# A helical minibinder against an acidic face of an Aha1-like domain

A surface crowded with carboxylates poses a problem of chemical bookkeeping: a binder that covers it displaces water from charged and nonpolar groups alike, and must repay the cost. Here such a surface belongs to an actinomycete protein containing an Activator of Hsp90 ATPase homologue 1/2-like C-terminal domain. The binder is a helical miniprotein of 63 residues. All the complexes described are computer models, and every binding outcome is a prediction drawn from them, not a measurement.

Target sequence: MTSKSDDPGLHRGSLGIGKDGSFQIHFERHFPFSPSVVWQWLVDPDKLSKWLPGSTISPLVGGQVLYDFGDEGQATGDVISLQAPTTGAGHLEHSWNWDGVPTPSIVKWEIQPTADGSRLSLNHREVPREPAREFGMGWHMILDSLQLAVSGSAVDEAWNLDEETIAYYVNDD

Starting binder: MDYVEFFRRFREFLEKNKGTLSMNMSEEEIEEILDELGFTEEEKERVLRASIFIYKNFMRRLR

Computed backbone of the complex, before any changes:
Amino acid sequence: MTSKSDDPGLHRGSLGIGKDGSFQIHFERHFPFSPSVVWQWLVDPDKLSKWLPGSTISPLVGGQVLYDFGDEGQATGDVISLQAPTTGAGHLEHSWNWDGVPTPSIVKWEIQPTADGSRLSLNHREVPREPAREFGMGWHMILDSLQLAVSGSAVDEAWNLDEETIAYYVNDD
Amino acid sequence: MDYVEFFRRFREFLEKNKGTLSMNMSEEEIEEILDELGFTEEEKERVLRASIFIYKNFMRRLR
């Protein structure tokens, strides 16, 4: 039996203070699919629509980014850098401008091949202190939605956190 | 403070009262629920920084 499904800490992100005094949010998630498959779920509009309806990304430097979270709000930005995982590892880095948050932040997705598929890392840096814990909880649910969608499952259950996970993210330290 | 127990009590309250609650409750209304549950001012401040988010999360699970 794998420890991943029995250990909720393996799916939880970490929040910390970066070198510049702002928050960093970091997640690592495993996918039993190749890096090129996982990449398509980050950039292909048909696949993106299954876990983030209304969202779009233009996968080229300077391309526009829109993540639509319905009533929760929107993030907009531009692609800063990217490399499709054609030879192994890949990455996508873009800015993040959230409704009501005056300073932009930076999101970087990284995909590394593993023996059984891929490791997807998400790092959201330069996050202001005020929204950081909500962003952490949001990313947890977003990444759960992604994992369900890539596996061909309905994503509705991803948008609910249990009490232990909420407590983890709101803990004061 | 045991936040797991804190949020468990919050969820139990919402379950008992889901027929009278809405997804669009104000922060003030959420604070009143926390007062009824006996949360301290310190506890309320931590929940209220994310209160609408946390409330909607529990209500989705109950629907």

The binder's first helix lies along target Glu163 to Asn171. Its third helix covers target Met137, Met141 and Ile166, with arginines reaching to Glu72 and Asp172. Each mutant is made from the current lead, initially this design, and compared with it. Substitutions always refer to the binder.

## Tyr3Phe and Lys56Gly

Binder Tyr3 rests against target Ala167, Val170 and Asn171, while Lys56 grazes target Glu72. With both replaced, predicted affinity falls, and the starting design stays. The mutant cannot be placed reliably on the target. Glycine may loosen the third helix and removes a charge near Glu72, but the two effects of this mutant's substitutions are not separated.

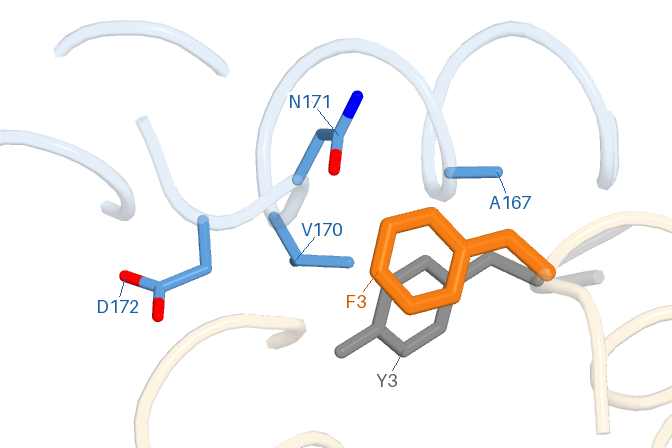
Tyr3Phe, overlaid on the earlier pose near Ala167, Val170 and Asn171, with the old side chain gray, the new one orange and target residues blue. Here and below, any dashes link polar atoms that lie close in one sampled model; the text goes by what most predictions agree on, which may be fewer bonds.

## Arg11Lys

Arg11, in the first helix, forms a salt bridge with target Glu163. Lysine raises predicted affinity and enters the lead. The bridge survives, and binder Phe53 gains contact with target Gly138. Perhaps the slimmer cation lets the helices settle better.

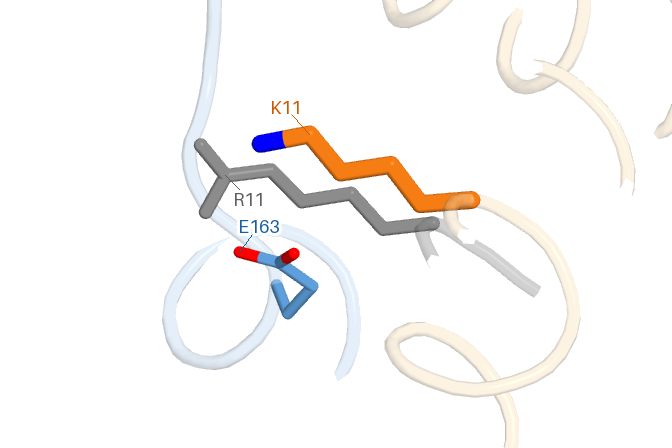
Arg11Lys beside target Glu163.

## Thr20Asn and Arg46Lys

Thr20 lies in a loop clear of the target; Arg46, in the third helix, touches target Asp172 and pairs with Asp173. Predicted affinity rises, and both substitutions are kept. Asn20 remains off the interface and Lys46 only brushes target Val170, so the contacts leave the gain unexplained.

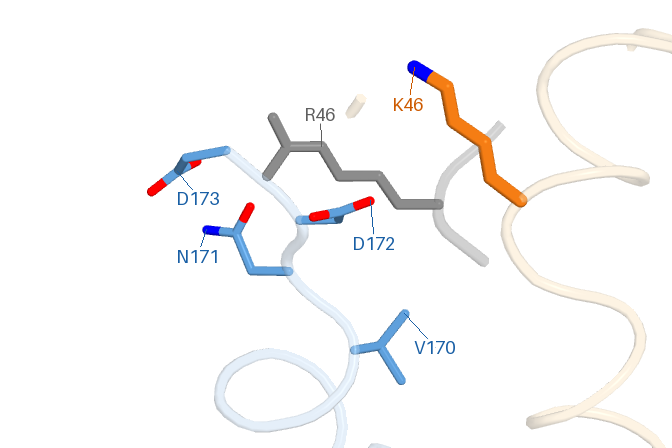
Arg46Lys near target Val170, Asp172 and Asp173.

## Phe7Tyr and Arg49Gln

Phe7 nestles against target Glu163, Ile166 and Val170, and Arg49 bridges to target Glu130 and Glu134. This pair brings a steep fall in predicted affinity and is discarded. No dependable complex emerges. Either a hydroxyl on the nonpolar patch or the loss of charge pairing could be responsible.

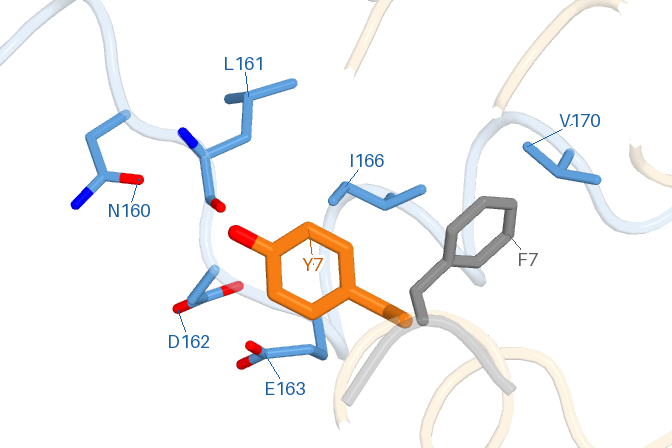
Phe7Tyr, overlaid on the earlier pose near target Glu163, Ile166 and Val170.

## Val4Ala, Arg49Ser and Phe53Tyr

Val4 touches target Glu164, Arg49 holds its glutamates, and Phe53 covers target Glu134, Met137, Gly138 and Met141. Predicted affinity falls sharply, leaving the lead unchanged. The binding mode becomes uncertain. Serine, like glutamine, cannot form salt bridges, though the smaller residue at 4 and the hydroxyl at 53 may also contribute.

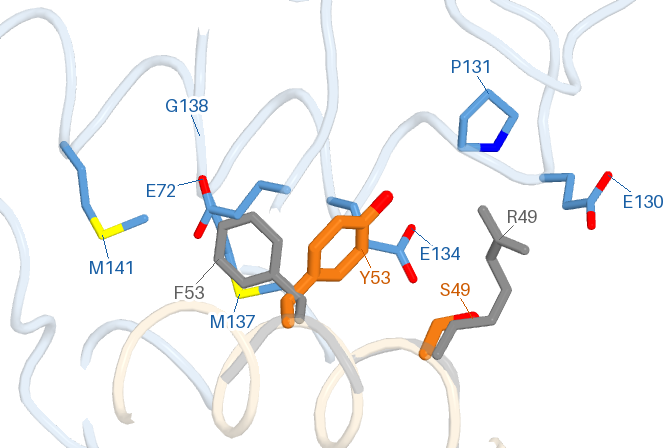
Phe53Tyr and Arg49Ser, overlaid on the earlier pose near target Glu130, Glu134, Met137 and Met141.

## Arg8His, Phe53Tyr and Arg60Glu

Arg8 skims target Glu163, Phe53 sits on the methionines, and Arg60 pairs with target Glu72 while touching Trp159. The fall in predicted affinity is large, and the mutant is dropped. Its position on the target is unresolved. Glu60 would confront Glu72 with another carboxylate, a plausible liability among the three.

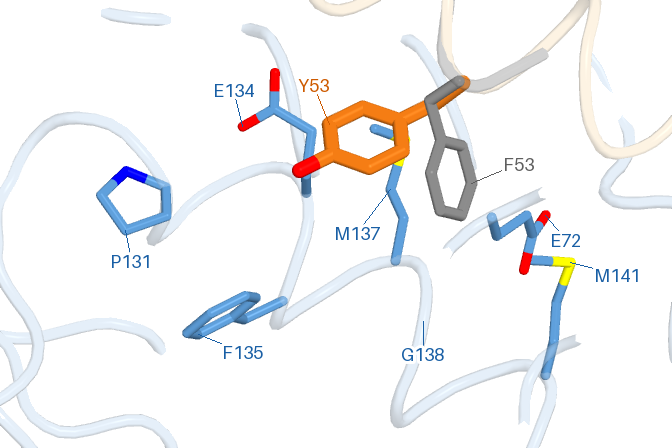
Phe53Tyr, overlaid on the earlier pose near target Glu134, Met137, Gly138 and Met141.

## Tyr3Phe and Asn57Ile

Tyr3 lies on target Ala167, Val170 and Asn171; Asn57 touches target Met141 and hydrogen-bonds to the backbone of Trp159. Together the substitutions raise predicted affinity, and both join the lead. Phe3 keeps the same neighbors, Ile57 rests against Met141 and Trp159, and binder Lys11 loses a hydrogen bond to target Asn160. Nonpolar burial at 57 may outweigh the lost hydrogen bonds, although Phe3 could share the credit.

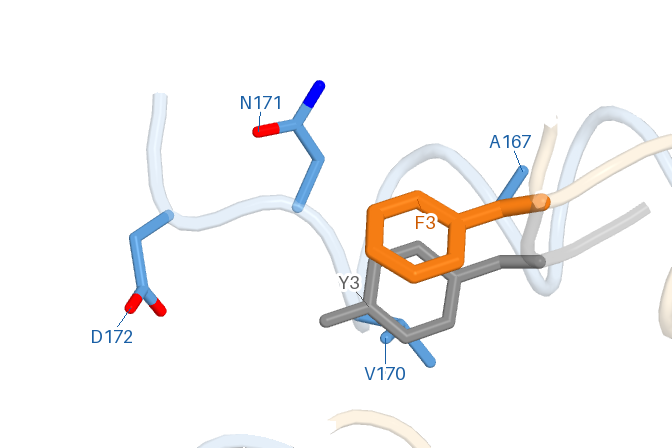
Tyr3Phe beside target Ala167, Val170 and Asn171.

## Val4Asn, Ala50Tyr and Phe53Tyr

Val4 meets target Glu164, Ala50 sits just within reach of target Glu134, Met137 and Val170, and Phe53 covers Glu134 and the methionines. Predicted affinity falls a long way, so the lead stands. The model finds no trustworthy arrangement. A tyrosine may not fit where alanine already approaches the target, but it is not tested alone.

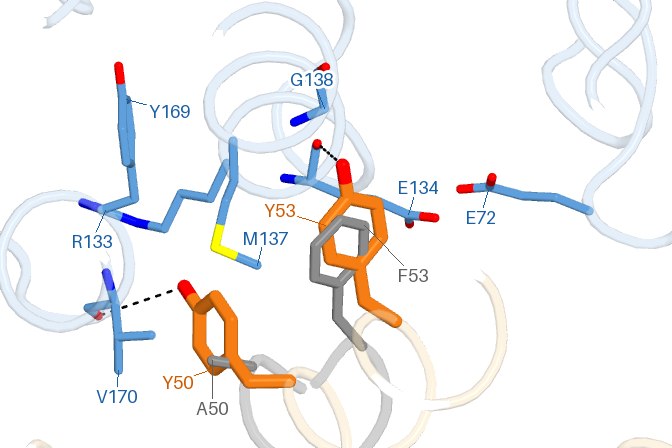
Phe53Tyr and Ala50Tyr near target Arg133, Glu134, Met137 and Val170.

## Glu31Asp and Ile57Asn

Glu31, in the second helix, is off the interface, whereas Ile57 contacts target Met141 and Trp159. The mutant is set aside after a large fall in predicted affinity. Asp31 stays clear. Asn57 still touches Met141 and hydrogen-bonds to target Glu72, and binder Lys11 regains its bond to Asn160. These polar gains apparently do not replace isoleucine's packing, though aspartate may also weaken its helix.

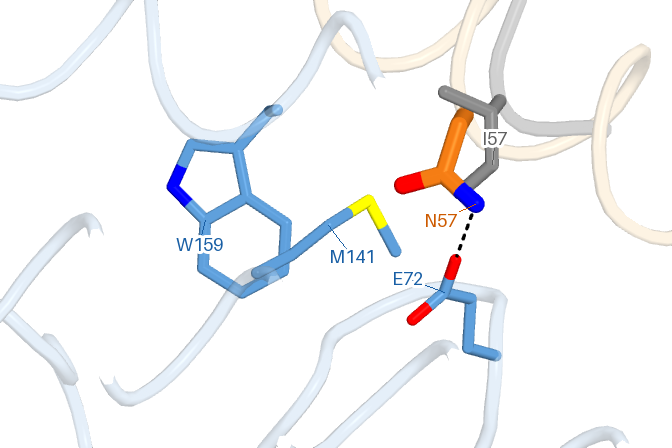
Ile57Asn among target Glu72, Met141 and Trp159.

## Lys46Arg and Ile57Asn

Lys46 brushes target Val170, and Ile57 lies against target Met141 and Trp159. Here predicted affinity falls heavily, and neither substitution is kept. Arg46 pairs with target Asp173 but presses against the similarly charged Arg133. Asn57 makes only glancing contacts, and binder Arg63 loses a salt bridge to target Asp71. Repulsion and poorer packing may both count.

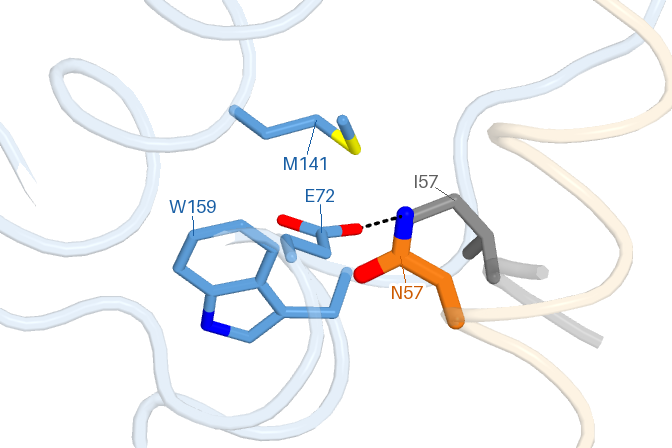
Ile57Asn near target Glu72, Met141 and Trp159.

## Lys11Arg, Ile57Arg and Arg61Lys

Lys11 binds target Glu163 and the Leu161 backbone, Ile57 covers target Met141 and Trp159, and Arg61 touches target Asn160. Predicted affinity falls far below that of the lead, which is retained. Arg11 keeps both polar links, and Arg57 bonds to Glu72 and the Trp159 backbone, but Lys61 makes only faint contact. Binder Phe53 leaves target Glu134 and Met137, and the Arg63 bridge disappears. The new salt bridge seems a poor exchange for the lost packing.

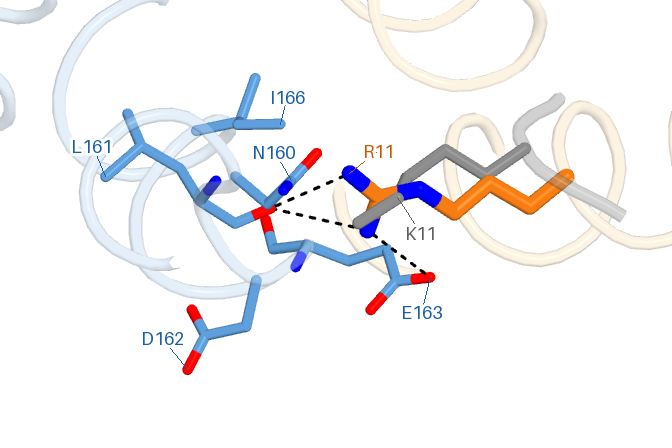
Lys11Arg near target Asn160, Leu161 and Glu163.

## Arg8Lys and Phe53Tyr

Arg8 lightly contacts target Glu163, and Phe53 rests on target Glu134, Met137 and Met141. Predicted affinity falls, and the lead is unaltered. Lys8 behaves much as arginine did, while Tyr53 keeps its neighbors and adds Gly138. Every mutant containing Tyr53 has lost ground, suggesting that its hydroxyl is costly to bury here, though it always has companions.

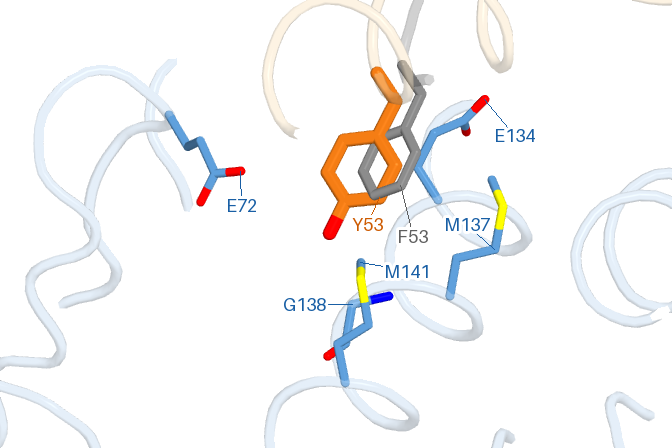
Phe53Tyr against target Glu134, Met137, Gly138 and Met141.

## Phe7His, Lys11Asn and Ile57Trp

Phe7 covers target Ile166 and Val170, Lys11 pairs with target Glu163, and Ile57 meets target Met141 and Trp159. A steep fall in predicted affinity rules out the combination. No convincing complex remains to inspect. A more polar ring, a missing charge and a bulky indole are each possible causes.

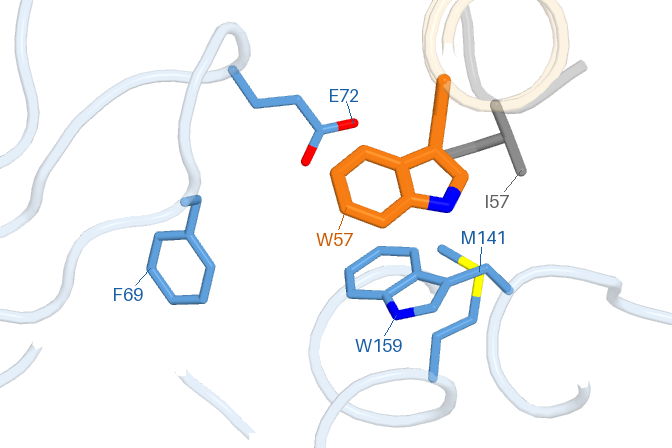
Ile57Trp, overlaid on the earlier pose near target Phe69, Glu72, Met141 and Trp159.

## Lys46Arg

Lys46 makes only marginal contact with target Val170. Arginine alone makes predicted affinity fall sharply, so lysine stays. Arg46 is just as marginal, and binder Arg63 loses its bridge to target Asp71. The local contacts do not explain so large an effect, but it cautions against blaming Asn57 for the earlier result with this substitution.

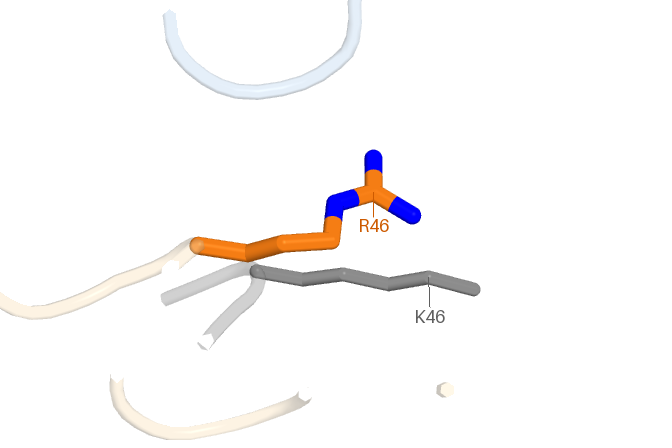
Lys46Arg, with no target residue near enough to draw.

## Asn24Gly and Ser26Ala

Asn24 and Ser26 belong to the second helix, and neither holds onto the target. Predicted affinity rises, making this mutant the current lead. The new residues also stay clear, while binder Lys11 gains a hydrogen bond to target Asn160 and Lys46 moves against the positive Arg133. The benefit is probably indirect, through the binder's fold.

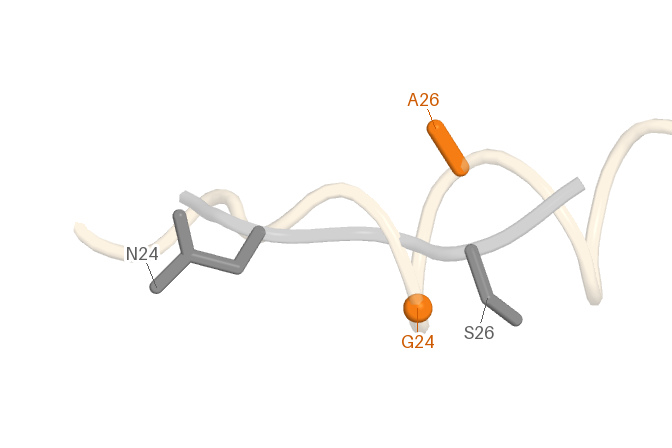
Asn24Gly and Ser26Ala, with the old binder overlaid on the new pose and no target residue near enough to draw.

## Lys56Leu

Lys56, in the third helix, just reaches target Glu72. With leucine, predicted affinity falls steeply, and lysine is retained. Leu56 still grazes Glu72; binder Phe53 gains target Gly138, and Lys46 stops resting against Arg133. Attraction to the nearby carboxylate probably matters even without a salt bridge, which also fits the Gly56 mutant.

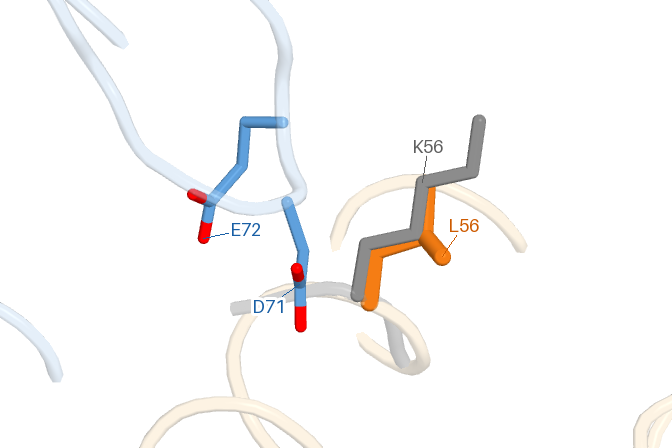
Lys56Leu near target Asp71 and Glu72.

## Glu27Leu, Asp35Glu and Lys46Arg

Glu27 and Asp35 lie in the second helix, off the interface. Lys46 now pairs with target Asp172 and sits against Arg133. Predicted affinity rises, and all three substitutions are adopted. Leu27 and Glu35 remain remote. Arg46, still beside Arg133, bonds to Asp173 and the Val170 backbone. Binder Arg60 gains packing and a backbone hydrogen bond with target Phe69, while Lys11 loses its Glu163 bridge. Because Arg46 alone was unfavorable in an earlier lead, its value appears to depend on context, and the gain may come from the helix-favoring residues at 27 and 35.

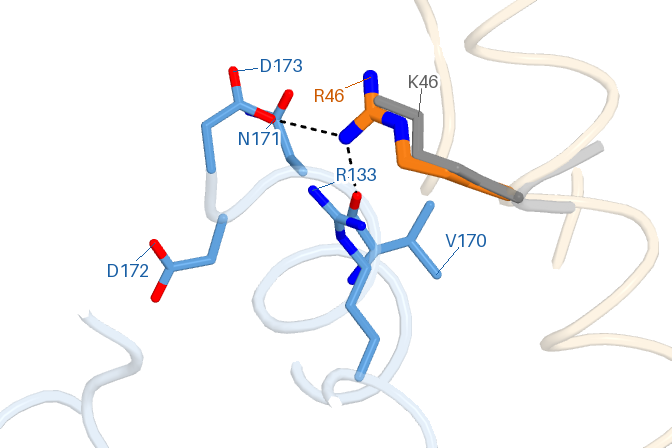
Lys46Arg among target Arg133, Val170, Asp172 and Asp173.

## What this target wants from a binder

The last mutant is the best overall, with a confidently modeled interface and a predicted affinity far above the start. Its net substitutions are Tyr3Phe, Arg11Lys, Thr20Asn, Asn24Gly, Ser26Ala, Glu27Leu, Asp35Glu and Asn57Ile.

Final binder: MDFVEFFRRFKEFLEKNKGNLSMGMALEEIEEILEELGFTEEEKERVLRASIFIYKIFMRRLR

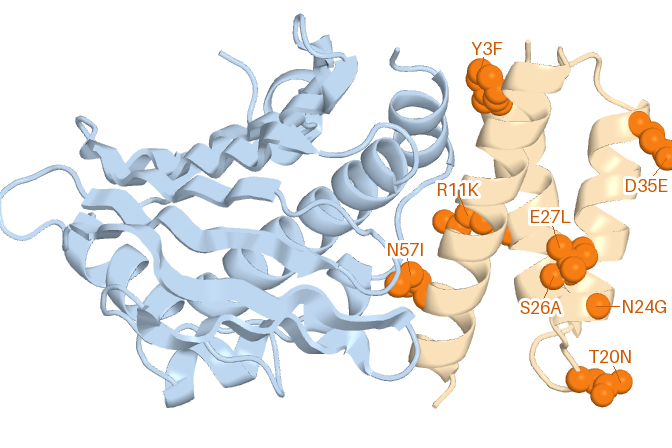
The final complex, with the target pale blue, the binder pale orange and side chains that differ from the start as orange spheres.

The predictions favor a nonpolar center. Binder Phe3, Phe7 and Ile54 cover the target helix bearing Ile166, Ala167 and Val170, with Val4 against Glu164. Phe53 lies on Met137 and Met141, and Ile57 on Met141 and Trp159.

Around this center they favor cations: binder Arg49 by target Glu134, Lys56 and Arg60 by Glu72, and lysine over arginine at 11, near Asn160 and Leu161. Arg61 adds contact with Trp159 and Asn160. Position 46, between target Arg133 and the terminal aspartates, takes lysine or arginine depending on the rest of the binder, and the second helix merits attention even where it makes no contact.

The predictions argue against polar rings at 7 and 53, bulk at 50, polar or oversized residues at 57, and loss of positive charge at 49, 56 or 60. Of these, only the warning at 56 rests on a substitution tested alone.